Client: The target is a phage ABA sandwich domain-containing protein from Novosphingobium resinovorum: MPWNATSTQIAEALRTADAPSREIDDRIWRWVNEKQWGVKGWRYDLEEAPRYTESVDAALTLLPLCDTGERFDYVLEHINGGLTIGCQVGTNDPDAVVFGCNDASAISRACLVAHHREFGR

The starting minibinder is: MSEKDKKIDENLEKANEELGDINELTIDGVTIRVRFKDKKPLSDEERERAEDTLRSIFRYLLQ

This is the structural model for those sequences.
Amino acid sequence: MPWNATSTQIAEALRTADAPSREIDDRIWRWVNEKQWGVKGWRYDLEEAPRYTESVDAALTLLPLCDTGERFDYVLEHINGGLTIGCQVGTNDPDAVVFGCNDASAISRACLVAHHREFGR
Amino acid sequence: MSEKDKKIDENLEKANEELGDINELTIDGVTIRVRFKDKKPLSDEERERAEDTLRSIFRYLLQ
Repeated sequence: MPWNATSTQIAEALRTADAPSREIDDRIWRWVNEKQWGVKGWRYDLEEAPRYTESVDAALTLLPLCDTGERFDYVLEHINGGLTIGCQVGTNDPDAVVFGCNDASAISRACLVAHHREFGR
Repeated sequence: MSEKDKKIDENLEKANEELGDINELTIDGVTIRVRFKDKKPLSDEERERAEDTLRSIFRYLLQ
């Protein structure tokens, strides 16, 4: 996955990951800082990336800032004898639910998908 | 125990009453949908993990 991965590329990596990943965490961290500060002003190497793929609290910081964060779907489903975790943010379209290997990854993926839906990037 | 912590506990208790067969839970204008898509109920361990996640979600949304 490229160092300058888009929200869509990161979300796809979250879809296929089977465990927490510091590489994915680093790409999310770069994406967050680039979005907030712009490429030329960004100093992502000053701090370690939050553990977006492992910590639910870290993943929740990715939620879009909006006055109408009215919808948050947390979906639990047993598939093939295992608990599968899904999430969607800012929509009630049942086809918008995304899954991840754990709670944090599902939340992180849903936040990235929601951001792309709202802002196109 | 802070007033925010008491609110989180109340919301978790409400969600726990519905974790078995629930479709939707609305708390303070935020709609949280917890859906169990097959007939198998959550094990105690799975329920505990879901409760921890829900507590984090409530804490973040109520700040």

Where do they meet?

Consultant: The binder's second strand pairs with the target strand running from Phe72 to His78, and the following binder loop meets target Glu77 and His78. The binder's second helix covers a largely hydrophobic target patch including Val56, Leu60, Phe72 and Tyr74, with Asp103 alongside. All structures and binding changes here are computational predictions, not observations.

Client: What do the binder edits Leu19→Pro and Lys37→Arg do together?

Consultant: They are predicted to improve binding, and this becomes the working design. Binder Arg37 keeps lysine's contacts, including the salt bridge to target Glu77, and its broader tip also reaches target Phe99. Elsewhere, binder Arg35 gains a hydrogen bond to target Gln88, while binder Glu24 loses its salt bridge and Thr31 its backbone pairing. Loop position 19 has no lasting target contact either way, but neither edit can be credited alone.

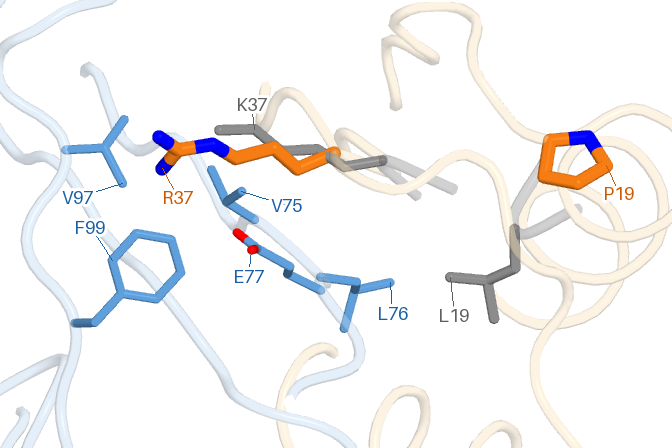
Lys37→Arg and Leu19→Pro with target Val75, Glu77 and Phe99; old side chains are gray, new ones orange and target residues blue. Dashes in these pictures mark polar contacts in a single prediction; the discussion ignores those that don't recur across predictions.

Client: What about Asn11→Leu?

Consultant: It comes out behind the working design in the prediction. Neither residue engages the target from this spot in the first helix. Binder Arg37 loses touch with target Phe99, but the contacts don't show why.

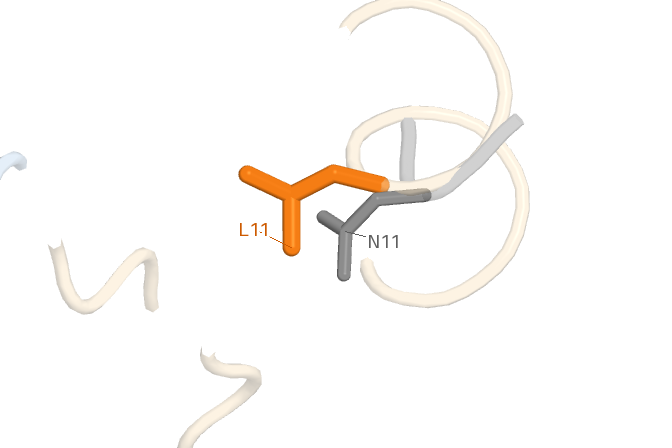
Asn11→Leu, with no target residue close enough to draw.

Client: And Lys40→Ser?

Consultant: That is predicted to be strongly deleterious. Serine still touches target His78, but its neighbors in the binder loop, Arg37, Asp38 and Leu42, lose packing against target Phe99, Glu77 and Leu83, respectively. Although binder Thr31 regains its backbone pairing, the loop may sit less well.

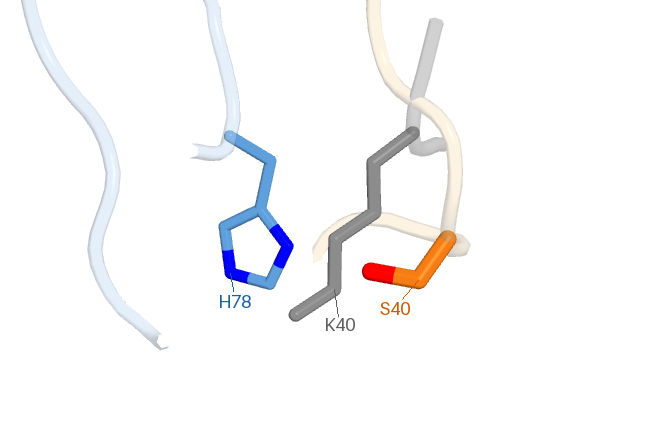
Lys40→Ser beside target His78.

Client: How does Phe36→Trp with Thr53→Trp fare?

Consultant: The design falls far behind in the prediction. Strand position 36 still rests against target Leu76. In the second helix, binder Thr53 nestles against target Val56 and Tyr74 and hydrogen-bonds to Asp103. Tryptophan keeps that bond but trades Val56 and Tyr74 for target Ile85. It may be too bulky, though either edit could be responsible.

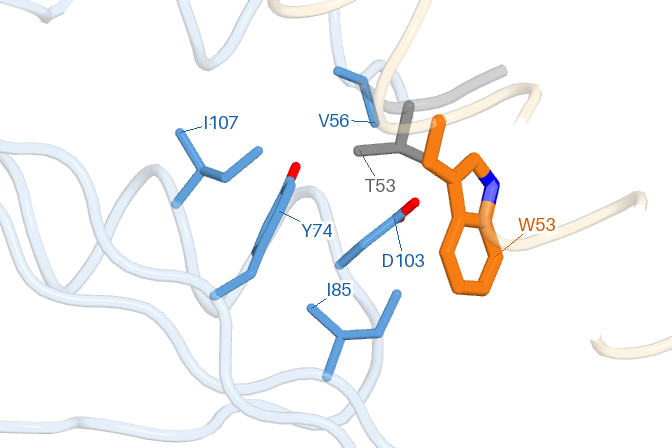
Thr53→Trp among target Val56, Tyr74, Ile85 and Asp103.

Client: What happens with Glu13→Lys?

Consultant: It is predicted to be beneficial, and joins Pro19 and Arg37 in the working design. This first-helix position has no stable target contact before or after, so contacts don't explain the gain. Reversing the charge might suit the target's overall acidity or alter interactions within the binder.

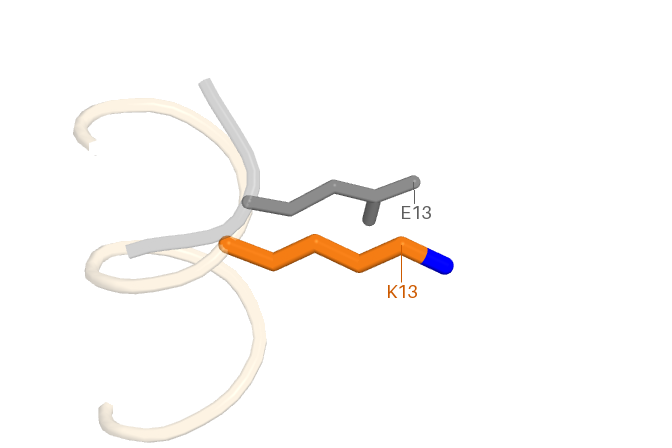
Glu13→Lys, with no target residue within drawing range.

Client: What does Thr53→Pro do?

Consultant: It is predicted to impair binding severely. Proline still touches target Asp103, but loses the hydrogen bond to it and the packing against target Val56 and Tyr74. Lacking both a hydroxyl and a backbone NH, it probably serves the site and the helix poorly.

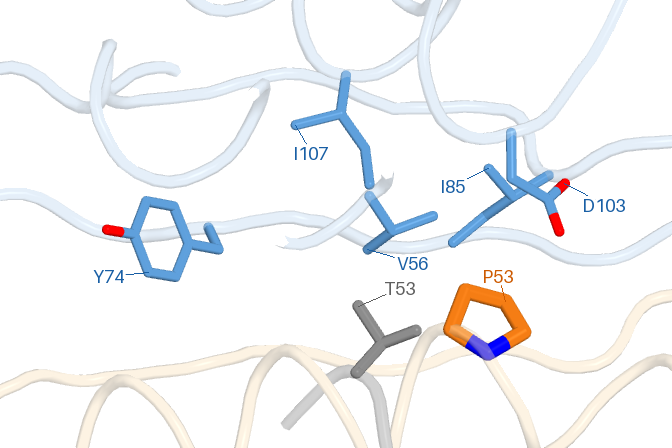
Thr53→Pro with target Val56, Tyr74 and Asp103.

Client: And Phe36→Val?

Consultant: The prediction puts it far behind. Valine still meets target Leu76, but neighboring binder Arg35 loses its contacts with target Asp73 and Gln88. The phenyl ring may fill space that holds this strand in position.

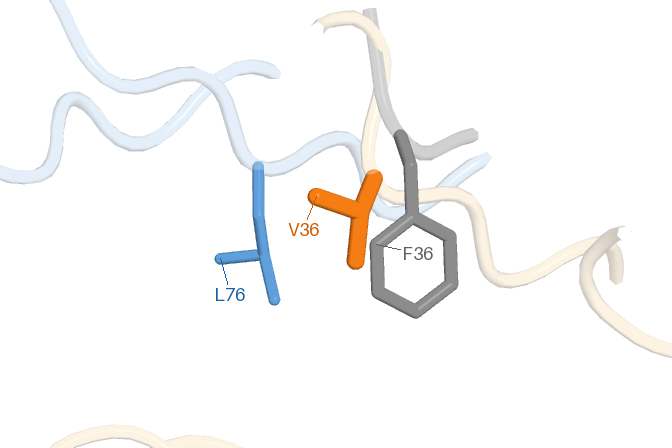
Phe36→Val next to target Leu76.

Client: How about Thr53→His?

Consultant: It is predicted to be highly deleterious. No reliable bound arrangement emerges, so there are no new contacts to read. A ring may fit poorly where threonine sits between target Val56, Tyr74 and Asp103.

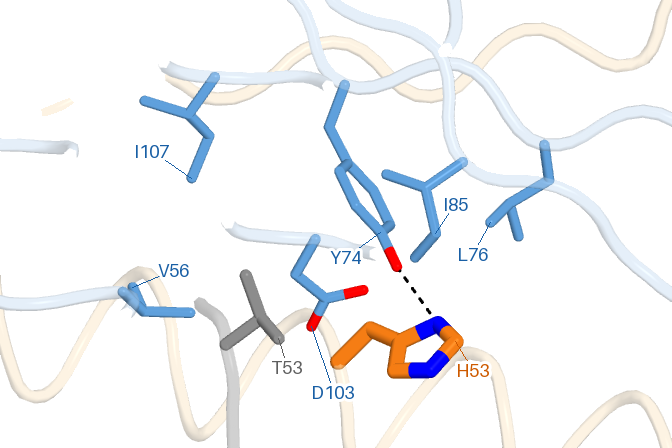
Thr53→His near target Val56, Tyr74 and Asp103.

Client: What about Phe36→Glu with Glu46→Asp?

Consultant: Together they are predicted to impair binding greatly. Binder Glu36 only grazes target Leu76, and puts a charge beside a hydrophobic side chain. In the second helix, the shorter Asp46 stays against target Leu83 but loses glutamate's hydrogen bond to target His78. Both edits plausibly cost something.

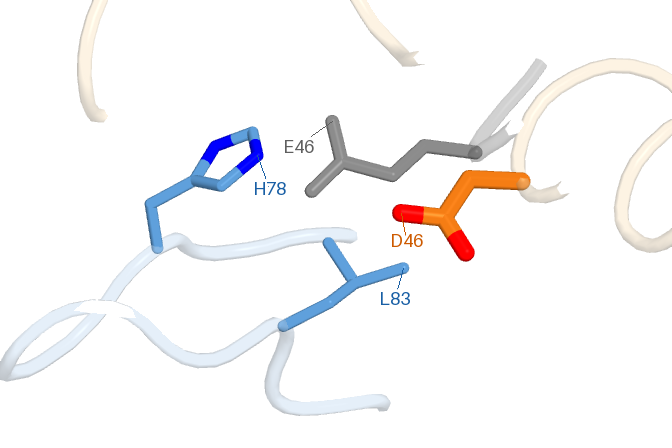
Glu46→Asp with target His78 and Leu83.

Client: What is the effect of Asp38→Glu?

Consultant: It comes out far behind in the prediction. In the binder loop, Asp38 lies against target Glu77 and His78, hydrogen-bonding to both the backbone and side chain of that histidine. Glutamate hardly contacts it. The charge is unchanged, so the extra methylene probably misplaces the carboxylate.

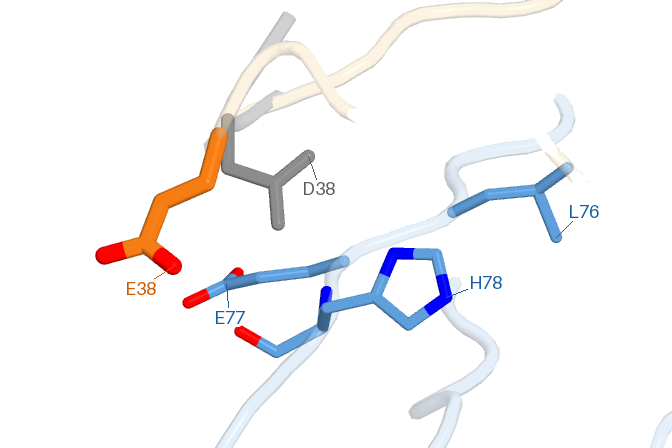
Asp38→Glu beside target Leu76, Glu77 and His78.

Client: And Ile32→Phe?

Consultant: This edit is predicted to be strongly deleterious. From the binder's second strand, phenylalanine keeps isoleucine's contact with target Phe72 and adds Tyr74. However, binder Arg35 and Arg37 lose target Asp73 and Phe99, respectively. The larger ring may gain its contact by nudging the strand out of place.

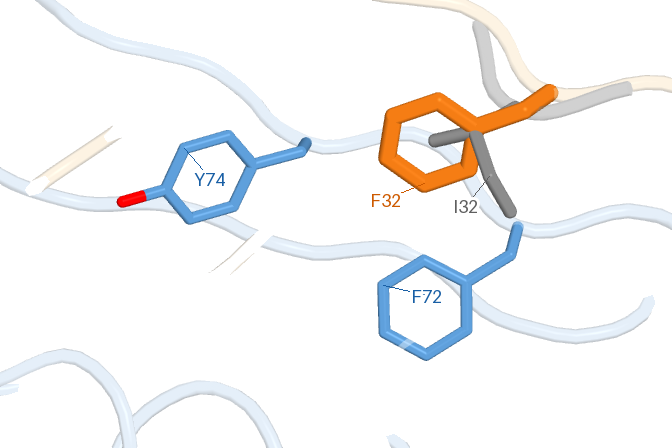
Ile32→Phe against target Phe72 and Tyr74.

Client: How do Asp38→Glu and Thr53→Ser behave together?

Consultant: The pair lands far behind in the prediction. Binder Glu38 again loses the hydrogen bonds to target His78. Binder Ser53 still bonds to target Asp103 and touches Tyr74 but, lacking threonine's methyl, no longer meets Val56. Asp38→Glu is already costly alone, so serine's share is unclear here.

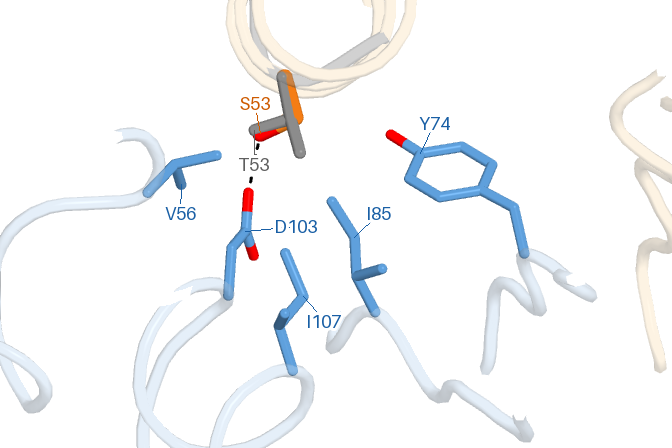
Thr53→Ser with target Val56, Tyr74 and Asp103.

Client: What about Tyr60→Arg?

Consultant: It is predicted to impair binding sharply. Near the end of the second helix, binder Tyr60 spreads over target Leu60, Thr61, Leu63 and Pro64. Arginine adds a hydrogen bond to the backbone of target Leu60 but gives up Thr61 and Leu63. This mostly nonpolar surface seems to suit a broad ring better than a flexible, charged chain.

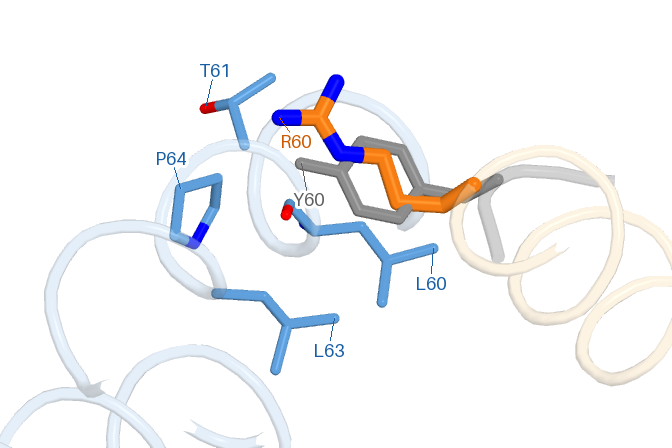
Tyr60→Arg over target Leu60, Thr61, Leu63 and Pro64.

Client: How does Arg35→Phe compare?

Consultant: It trails the working design by a wide margin in the prediction. Phenylalanine preserves the strand pairing and the packing against target Asp73 and Val75, but cannot hydrogen-bond to target Gln88. Binder Arg37 also loses target Phe99. Arginine's polar, positive tip probably matters here, close to the acidic Asp73.

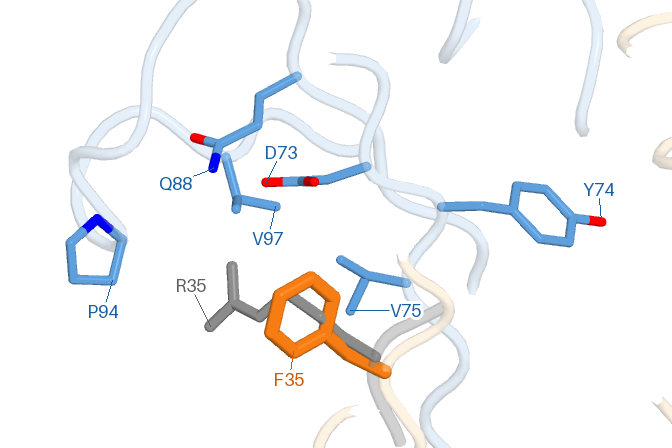
Arg35→Phe with target Asp73, Val75 and Gln88.

Client: And Asn23→Tyr with Arg37→Gly?

Consultant: That combination is predicted to be very deleterious. Position 23, in the binder's first strand, makes no persistent target contact either way. Glycine at 37 removes the salt bridge to target Glu77 and the packing against Val75, Glu77 and Phe99, and its backbone bond shifts from target Leu76 to His78. It is the likelier cause, though not isolated.

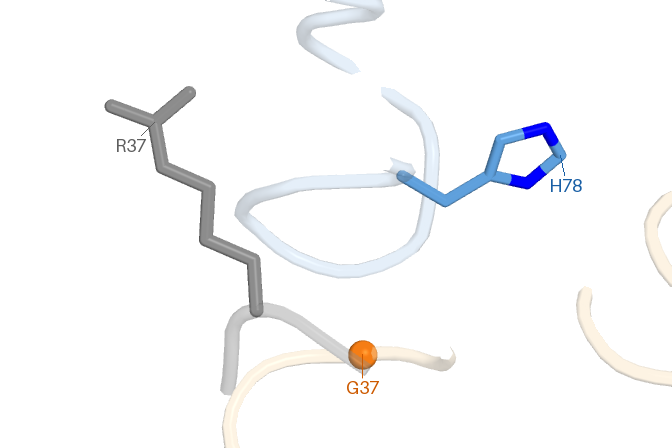
Arg37→Gly near target His78, with the old binder laid onto the new pose.

Client: What do Lys40→Tyr and Thr53→Tyr give?

Consultant: A design far behind in the prediction, with no dependable placement on the target. The old residues touch target His78 from the loop, and target Val56, Tyr74 and Asp103 from the helix. Crowding at binder position 53 would fit the other rings tried there, but Tyr40 may contribute.

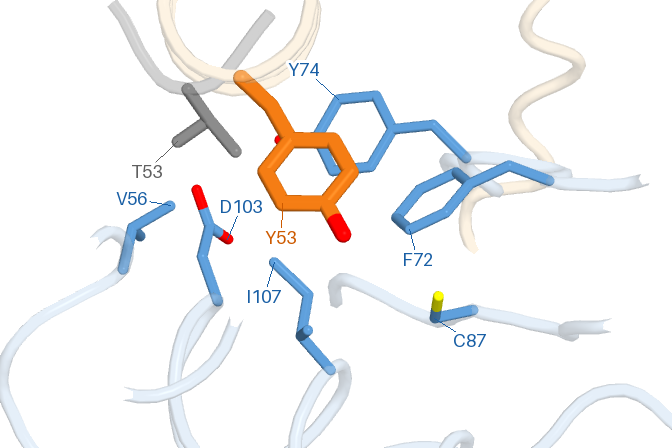
Thr53→Tyr laid onto the earlier design's pose, with target Val56, Phe72, Tyr74 and Asp103.

Client: What about Thr53→Ser alone?

Consultant: It is predicted to impair binding heavily. Its bound position is uncertain, so the hydrogen bond to target Asp103 seen in the paired design can't be assumed. The result suggests that a hydroxyl is not enough, and that threonine's methyl matters too.

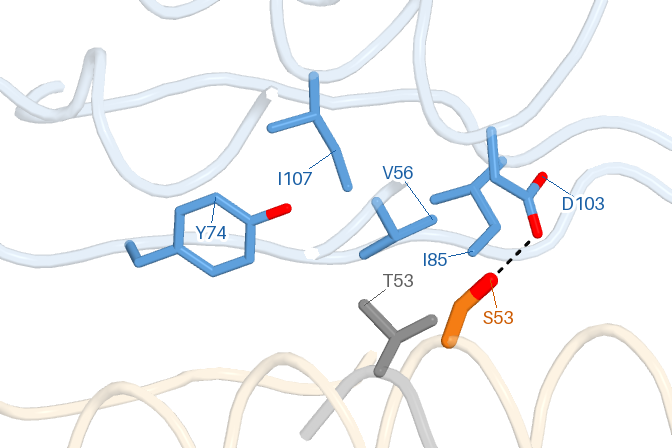
Thr53→Ser among target Val56, Tyr74, Ile85 and Asp103.

Client: Which design is best overall?

Consultant: The working design carrying Glu13→Lys, Leu19→Pro and Lys37→Arg, which comes out far ahead of the start in the prediction. Its sequence is: MSEKDKKIDENLKKANEEPGDINELTIDGVTIRVRFRDKKPLSDEERERAEDTLRSIFRYLLQ

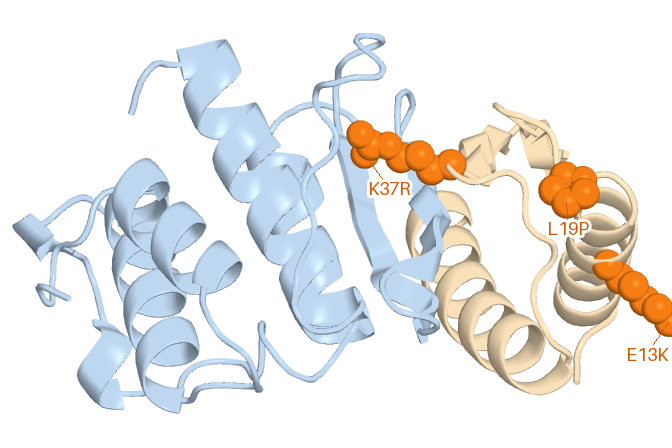
The whole final complex, with the target pale blue, the binder pale orange and side chains that differ from the start as orange spheres.

Client: So what does this target want from a binder?

Consultant: The predictions favor a strand paired with target Phe72, Tyr74 and Leu76 through the backbones of binder Arg33, Arg35 and Arg37, whose side chains reach target Asp73, Gln88 and Glu77, respectively. Binder Ile32 and Phe36 supply hydrophobic packing of a fitting size. Around target His78, they favor binder Asp38, Lys40 and Glu46, with the short aspartate especially well placed.

On the binder's second helix, they favor threonine at 53, offering both methyl and hydroxyl, and tyrosine at 60, while Leu54 and Ile57 cover the hydrophobic patch. Away from the interface, lysine is preferred to glutamate at 13.

They argue against rings, proline or serine at binder position 53, a ring at 32, a smaller side chain at 36 or 40, a longer acid at 38, arginine at 60, and giving up the arginine at 35 or, probably, 37.